Mutating an antibody Fv against an acyl carrier protein

The target is an acyl carrier protein from Hyphomicrobiales, with this sequence: MSEKIEAELRNVLNELGLVQDVAGEVDEDIVFADLNADSLTLMDLCVALEERYDFIVEPADVMKQATLSNLARFIATRRPERA

The starting Fv, numbered sequentially along each chain, is: VH: DVQLQESGPSLVKPSQTLSLTCSVTGDSVTRRSWSWIRKFPGNRLEYMGYVSIRAVTGYNPSLKSRISITRDTSKNQYYLDLNSVTTEDTATYYCANHPGEYWGQGTLVTVSA VL: DIVLTQSPATLSVTPGNSVSLSCRASQSINRNLHWYQQKSHESPRLLIKYASTRASGIPSRFRGRGRGTRFRLSINSVETEDFGMYFCQQSSSFPLTFGGGTKLEIK

Folding the sequences together gives this model.
């Protein structure tokens, strides 16, 4: 479940220009503090997540998770009507 | 290459709406976040607001409901509307992307009776 | 709002010497700080984004550093074209804010 969400999140980050498609190894977790992401980019990410997963995610929630895998886990536990 | 140019009136009366256009060439208005920034007399810069890649808008709380930023993809332009202006809104207005690698040349707008 | 305090307000320098400009944030902004130059009658020009990344076409004599609340812009071997105003801007928290500027002038 969260592995699927991780893959979807990588695609969203790529669409926003925060990461690049990587030929080869993609096992490394993404640490949000290492990205050139600020309040404007984080808001775009939150809007994209709301559209995709149908619930509101705040910029603070994203940064609190610190990593892509943690954010994917956070999303997996909070999605409405997915049970 | 990307170029921005502001256009609109240079003189606006108090209580009217200030409307500016930023024309973008060299890139699509949908590919970047676009800002309005103004510089007051005395070299103070104020970030007014933005419209993002995904059409999210954000407005400086100091401007509250007076401000609106929109874009038109068919004309490759984005716009500033600032309602109910006063003489304190006299400034040079800039359009820019974020982070601001590309700026318009700026347009001085004077609010005077 | 996050307040950015730039110092000094004015910095006089002879061309060829090096200078360092300060920007201090009222709370941590991580690396979400950008430096702009603005000469008389020109639009702002992005020098450094995200604390330390030079914008395209910016000479290597411009260097940024810092994280958290304290940031610096260094200009090694100042050239006559470098005189003007320098502003820092934070984008960590909305609304984005600018510092009050440092005027770099010929001594």
């Amino acid at each position: 479940m969260s592995e699927k969400i991780e893959a979807e999140l990588r695609n969203v980050l790529n669409e926003l220009g925060l990461v690049q498609d990587v030929a080869g190894e993609v096992d490394e977790d993404i640490v949000f503090a290492d990205l050139n992401a600020d309040s404007l980019t984080l808001m775009d990410l939150c809007v994209a997540l709301e559209e995709r997963y149908d619930f509101i995610v705040e910029p603070a929630d994203v940064m609190k998770q610190a990593t892509l895998s943690n954010l994917a886990r956070f999303i997996a536990t909070r999605r409405p009507e997915r049970a | 290459d990307v170029q921005l140019q502001e256009s609109g009136p240079s003189l606006v009366k108090p209580s009217q709406t200030l409307s500016l256009t930023c024309s973008v060439t060299g890139d699509s208005v949908t590919r970047r976040s676009w800002s309005w920034i103004r510089k007051f007399p005395g070299n103070r810069l104020e970030y007014m607001g933005y419209v993002s890649i995904r059409a999210v808008t954000g407005y400086n709380p100091s401007l509250k409901s007076r401000i609106s930023i929109t874009r038109d993809t068919s004309k490759n332009q984005y716009y500033l509307d600032l309602n109910s202006v006063t003489t304190e809104d006299t400034a040079t207005y800039y359009c820019a992307n974020h982070p601001g690698e590309y700026w318009g040349q700026g347009t001085l707008v004077t609010v005077s009776a | 709002d996050i307040v950015l305090t730039q110092s000094p307000a004015t910095l006089s320098v002879t061309p060829g010497n090096s200078v360092s400009l300060s920007c201090r944030a009222s709370q941590s902004i991580n690396r979400n700080l950008h430096w702009y130059q603005q000469k008389s009658h020109e639009s702002p020009r992005l020098l450094i984004k995200y604390a330390s990344t030079r914008a395209s076409g910016i000479p290597s004599r411009f260097r940024g550093r810092g994280r958290g609340t304290r940031f610096r812009l260094s200009i090694n071997s100042v050239e006559t074209e470098d005189f003007g105003m320098y502003f820092c801007q934070q984008s960590s928290s909305f609304p984005l804010t600018f510092g009050g500027g440092t005027k770099l002038e010929i001594k």

All structures and binding effects described here are computed and await experimental confirmation.

The first candidate changes heavy Arg54 to Met and light Arg31 to Lys, and predicted affinity is much higher. In CDR-H2, the arginine forms a salt bridge with target Glu51 and lies against Asp44 and Ala48. Methionine gives up the bridge but adds the target's Leu16 and Val47, nonpolar partners suited to its flexible, uncharged side chain. In CDR-L1, lysine hydrogen bonds to target Asn36, where arginine has no stable contact. Either mutation could be responsible, and both enter the template, the best design so far.

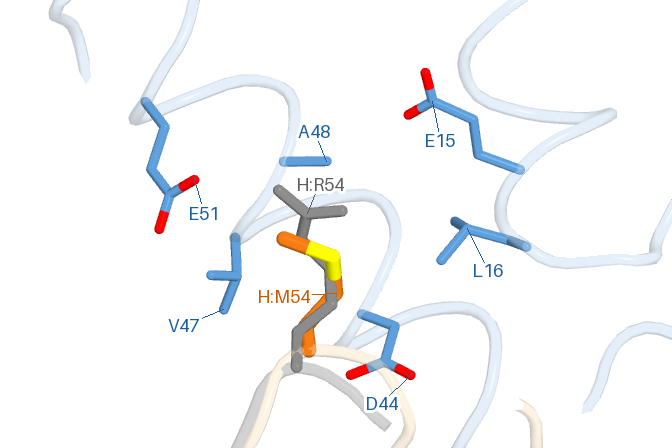
Heavy Arg54 to Met near target Leu16, Asp44, Val47, Ala48 and Glu51, with the old side chain gray, the new one orange and target residues blue. Each close-up shows one of several predicted models, with close polar atoms joined by dashes; a bond that most other predictions lack is treated as absent in the text.

Combining heavy Ile53 to Tyr with light Ser91 to Gln greatly reduces predicted binding. In the template, Ile53 touches target Leu16 and hydrogen bonds through its backbone to Asp44, while Ser91 in CDR-L3 bonds to target Asp38 and Ser39. Larger residues may crowd these sites, but the candidate has no reliable pose to examine, and it is dropped.

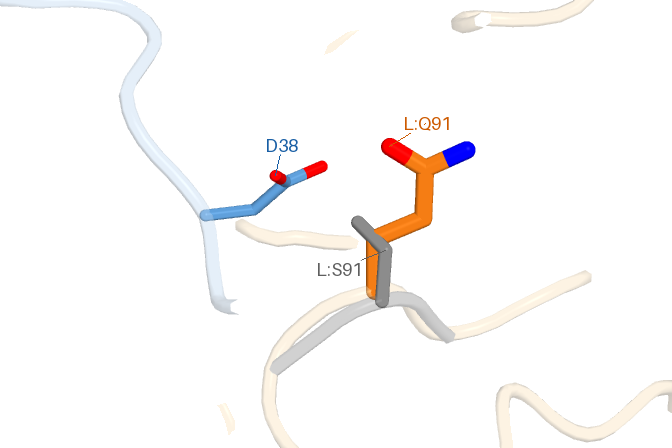
Light Ser91 to Gln near target Asp38, with the candidate overlaid on the template's pose.

Heavy Val56 to Trp is expected to reduce affinity sharply. Valine rests against Met43 and Val47 on a target helix. No dependable pose emerges with tryptophan, whose large ring may not fit there, so valine stays.

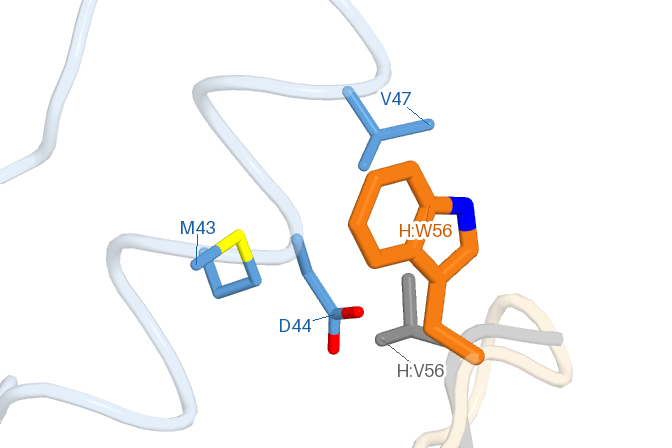
Heavy Val56 to Trp beside target Met43, Asp44 and Val47.

With heavy Tyr50 to Arg and light Ser91 to Gly, predicted affinity is much lower. Arginine keeps tyrosine's contact with target Leu40 and adds a salt bridge to Asp38, but glycine loses serine's hydrogen bonds to Asp38 and Ser39. Heavy His98 and light Leu96 also leave Leu40, although heavy Ser52 and Val56 reach it. The new charge pair apparently cannot offset this rearrangement, and neither mutation is kept.

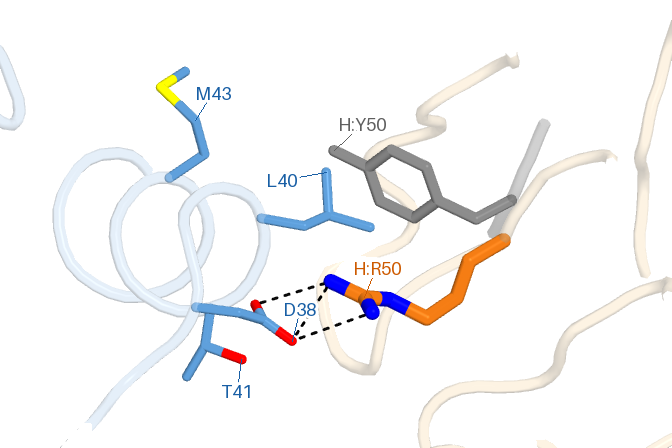
Heavy Tyr50 to Arg near target Asp38, Leu40, Thr41 and Met43.

The next candidate pairs heavy Met54 to Val with heavy Val56 to Ile, and predicted binding is reduced. Isoleucine touches the same target residues as the valine it replaces. At position 54, the shorter side chain no longer reaches target Leu16 or Ala48, and heavy Ile53 loses its backbone bond to Asp44. Lost reach is a plausible cause, though either mutation may contribute. The template stands.

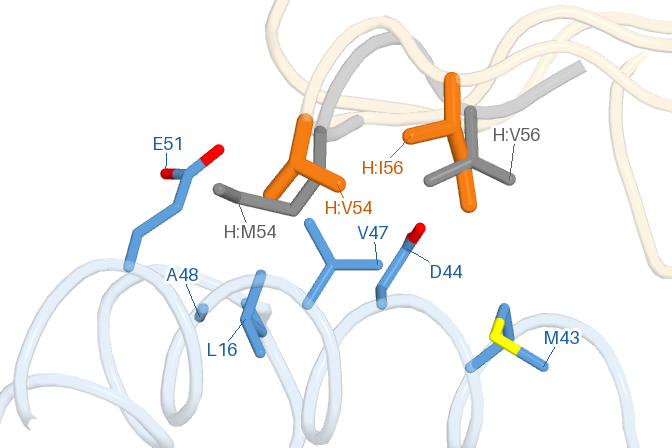
Heavy Met54 to Val and Val56 to Ile near target Leu16, Met43, Asp44, Val47 and Ala48.

Light Asn32 to Phe improves predicted binding. Asparagine in this CDR-L1 position touches only target Asp38, whereas the phenyl ring spreads across Asn36, Ala37 and Asp38, and neighboring light Lys31 also settles against Asn36. A broad ring probably covers this target loop better, polar though much of the loop is. Phe32 joins the template.

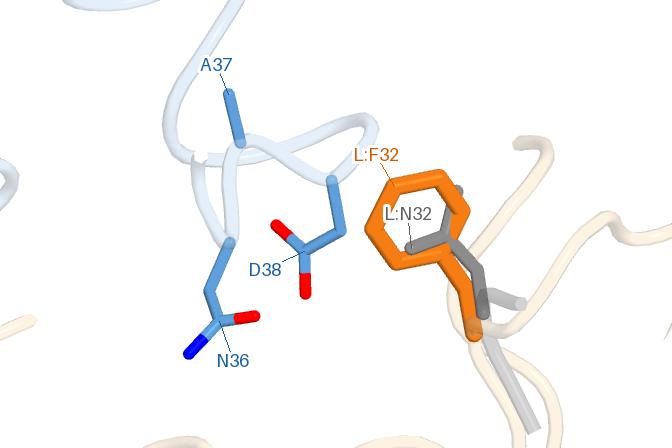
Light Asn32 to Phe beside target Asn36, Ala37 and Asp38.

For heavy Tyr50 to Asp, predicted affinity is far lower. Tyrosine, in CDR-H2, lies against target Leu40. Aspartate would replace that ring with a small negative group facing a hydrophobic residue on an acidic target. This is a likely explanation, although no trustworthy pose is available. Tyrosine is retained.

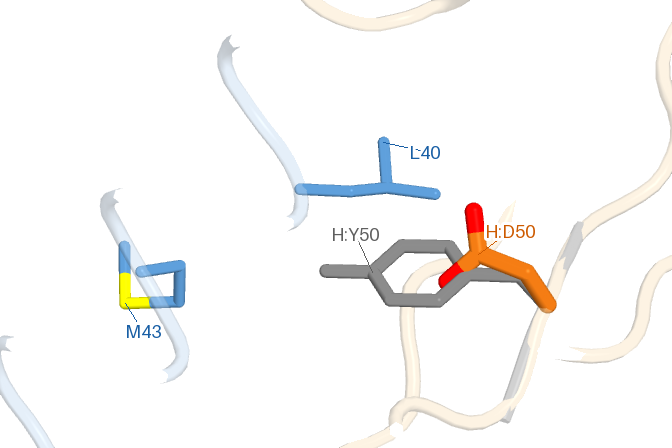
Heavy Tyr50 to Asp near target Leu40 and Met43, with the candidate overlaid on the template's pose.

Changing light Lys31 to Tyr and light Phe94 to Thr is expected to reduce affinity greatly. Lysine hydrogen bonds to target Asn36 and the backbone of Leu35, while Phe94 in CDR-L3 only grazes Ser39 and Leu40. Losing the lysine's bonds may matter more, but the pose is too uncertain to tell. Both mutations are discarded.

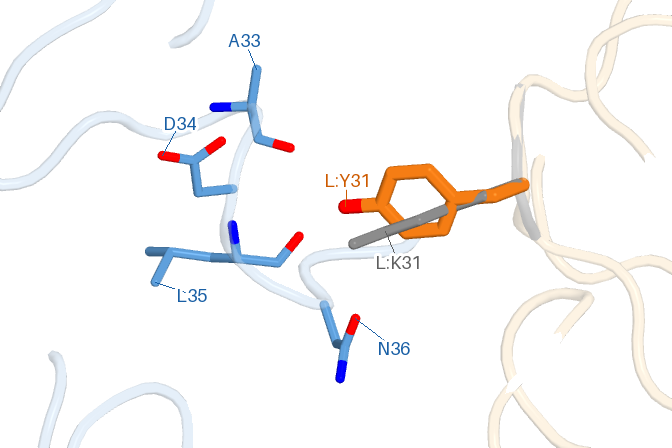
Light Lys31 to Tyr near target Ala33, Asp34, Leu35 and Asn36, with the candidate overlaid on the template's pose.

Heavy Val56 to Ile, now on its own, lowers predicted affinity. Both side chains touch target Val47, so the contacts do not explain the loss. Together with the tryptophan result, it suggests little tolerance for anything larger than valine, which remains in place.

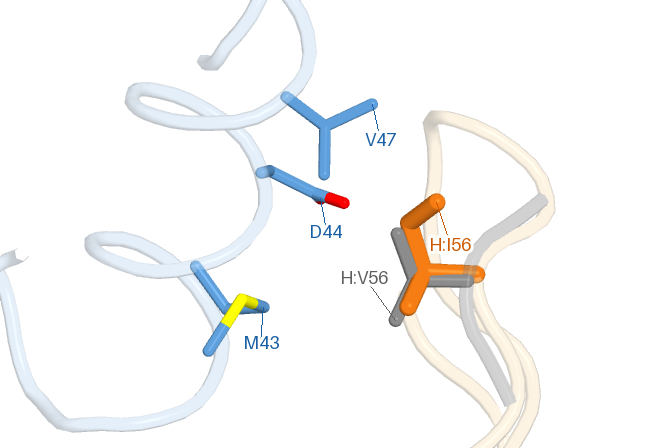
Heavy Val56 to Ile beside target Met43, Asp44 and Val47.

When heavy Ile53 to Gln accompanies light Phe94 to Trp, predicted binding is greatly reduced. Tryptophan makes firmer contact with target Leu40 than phenylalanine does. Glutamine, however, hydrogen bonds to target Thr41 and gives up isoleucine's contacts with Leu16 and Asp44. The change of partners suggests a shifted binding position, which either mutation could cause. Neither is carried forward.

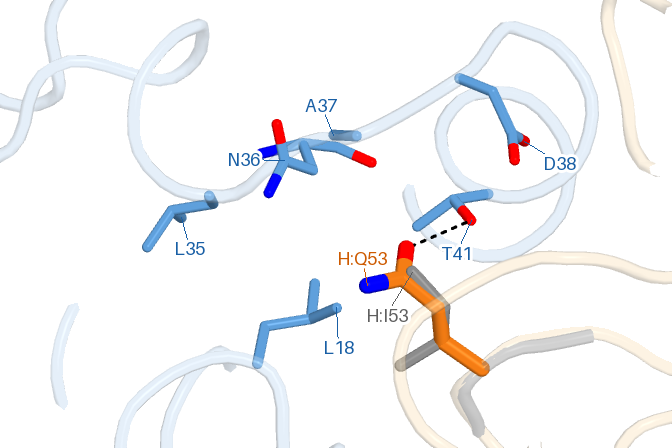
Heavy Ile53 to Gln near target Leu18, Asn36, Asp38 and Thr41, with the template overlaid on the candidate's pose.

Light Phe94 to Leu leaves predicted binding essentially unchanged. Leucine skims target Ser39 and Leu40 just as phenylalanine does, and a backbone hydrogen bond from heavy Met54 to target Asp44 appears without clear benefit. The ring seems dispensable at this edge of the interface, but the template keeps it.

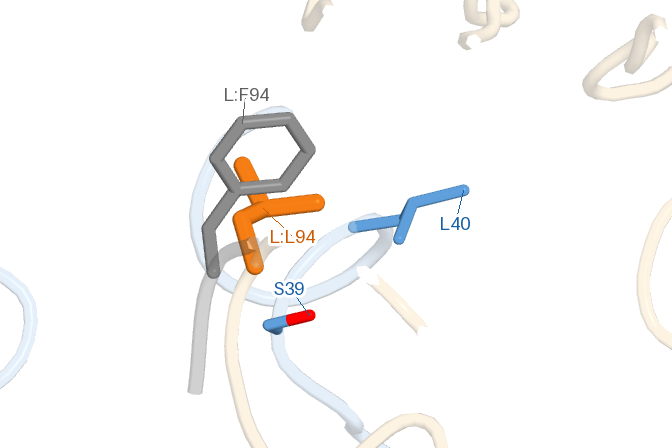
Light Phe94 to Leu near target Ser39 and Leu40.

Heavy Ser33 to Ile is expected to enhance affinity. Serine in CDR-H1 scarcely reaches target Leu40 and Asp44, whereas isoleucine packs against Leu40. The Met54 backbone bond to Asp44 appears again, but since it brought no clear gain before, burying more of the leucine is the likelier cause. Ile33 enters the template.

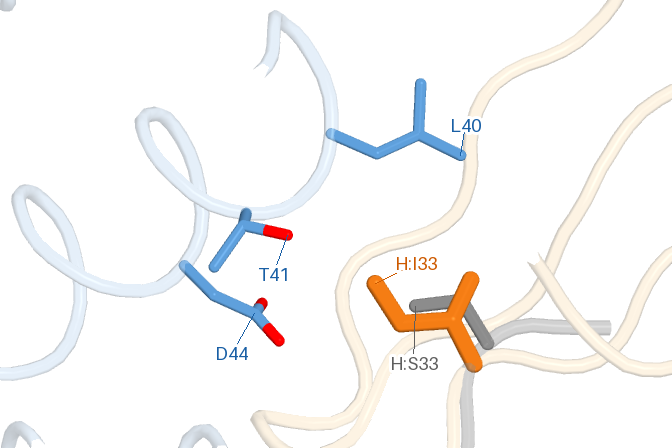
Heavy Ser33 to Ile near target Leu40, Thr41 and Asp44.

Returning heavy Ile33 to Ser while changing heavy Met54 to Leu makes predicted affinity much lower. Position 33 loses target Leu40, leucine misses Val47, and the backbone bonds from heavy positions 53 and 54 to Asp44 disappear. The loss exceeds the earlier gain from Ile33, hinting that branched leucine also fits less well than methionine. The candidate is set aside.

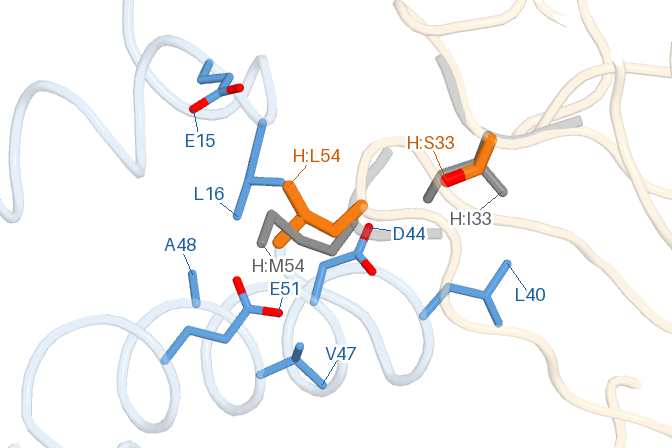
Heavy Met54 to Leu and Ile33 to Ser near target Leu16, Leu40, Asp44, Val47 and Ala48.

With heavy Ser52 to Leu and light Thr53 to Glu, predicted affinity is higher. Leucine trades serine's hydrogen bond to target Asp44 for packing against Leu40, Met43 and Asp44, plausibly filling space along the helix. In CDR-L2, glutamate hydrogen bonds to target Asn36, which threonine does not steadily reach. Heavy Ile33 also gains target Thr41, while heavy Met54 lets go of Leu16. Both mutations join the template, with their separate contributions unknown.

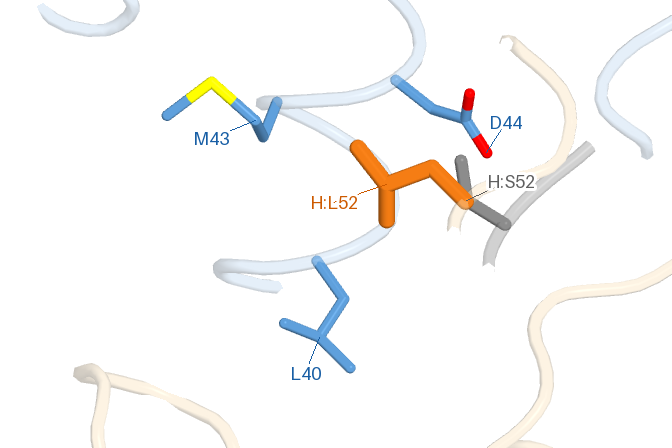
Heavy Ser52 to Leu beside target Leu40, Met43 and Asp44.

Heavy Met54 to Leu together with light Ser91 to His strongly reduces predicted binding. Leucine keeps the backbone bond to target Asp44 but no longer packs against it or Glu51. Histidine preserves serine's bonds to target Asp38 and Ser39, yet light Lys31, Phe32 and Glu53 all lose contacts around target Leu35 and Asn36. Its bulk may displace the light chain, though leucine could share the blame. The template is unchanged.

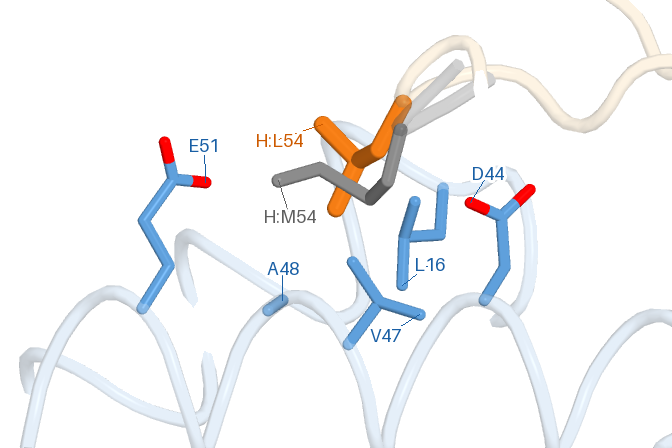
Heavy Met54 to Leu near target Leu16, Asp44, Val47, Ala48 and Glu51.

Heavy Leu52 to Asn gives a far lower predicted affinity. Asparagine hydrogen bonds to target Asp44 but abandons Leu40 and Met43, and the backbone bonds from heavy Ile53 and Met54 to Asp44 are lost. Nonpolar packing here appears to be worth more than a side-chain hydrogen bond, perhaps because it also positions CDR-H2. Leucine stays.

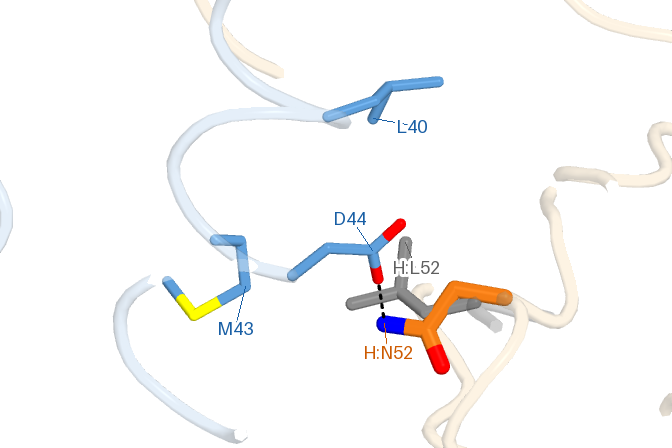
Heavy Leu52 to Asn beside target Leu40, Met43 and Asp44.

Mutating heavy Leu52 to Tyr and light Tyr50 to Ser is expected to reduce affinity markedly. Tyrosine may be too large for leucine's place among target Leu40, Met43 and Asp44, and serine removes a CDR-L2 ring that rests on target Asn36. Without a reliable pose, both explanations remain tentative, and the candidate is dropped.

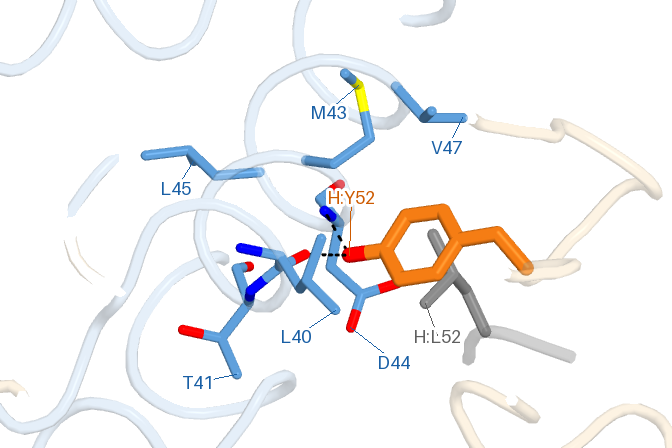
Heavy Leu52 to Tyr near target Leu40, Thr41, Met43, Asp44 and Val47.

The best design overall carries heavy Ile33, Leu52 and Met54 with light Lys31, Phe32 and Glu53. Its interface is modelled with confidence, and its predicted affinity is much higher than that of the starting Fv. Its sequence is: VH: DVQLQESGPSLVKPSQTLSLTCSVTGDSVTRRIWSWIRKFPGNRLEYMGYVLIMAVTGYNPSLKSRISITRDTSKNQYYLDLNSVTTEDTATYYCANHPGEYWGQGTLVTVSA VL: DIVLTQSPATLSVTPGNSVSLSCRASQSINKFLHWYQQKSHESPRLLIKYASERASGIPSRFRGRGRGTRFRLSINSVETEDFGMYFCQQSSSFPLTFGGGTKLEIK

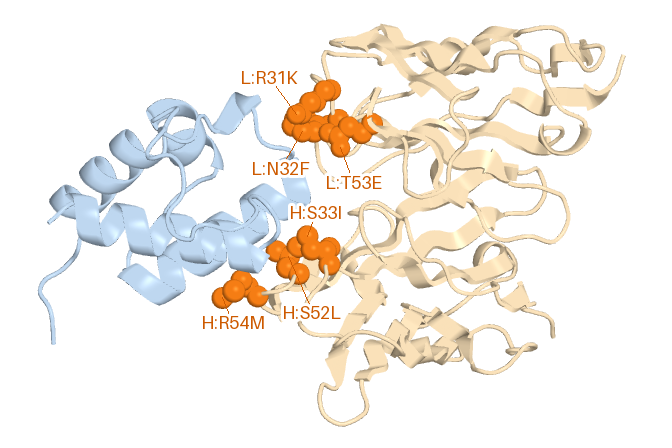
The final complex, with the target pale blue, the Fv pale orange and the side chains that differ from the start as orange spheres.

Along the target helix, the predictions favor closely fitted nonpolar side chains. Heavy Ile33, Tyr50, Leu52 and His98 surround target Leu40 together with light Leu96. Heavy position 54 suits a long, flexible methionine across target Val47 and Ala48, and position 56 a compact valine. Heavy Ile53 covers target Leu16, while the CDR-H2 backbone supplies hydrogen bonds to Asp44.

Around the target loop, the predictions favor hydrogen bonding supported by aromatic rings. Light Lys31 and Glu53 bond to target Asn36, light Phe32 and Tyr50 lie against the loop, and heavy His98 and the small light Ser91 bond to Asp38. Every candidate replacing Ser91 fares much worse, although each also carries another mutation.

The predictions argue against extra bulk at heavy 56, asparagine at heavy 52 and aspartate at heavy 50, and less directly against charge in general at heavy 50 or branched residues at heavy 54. Although the target is acidic, they give no reason to pursue salt bridges at the expense of close packing.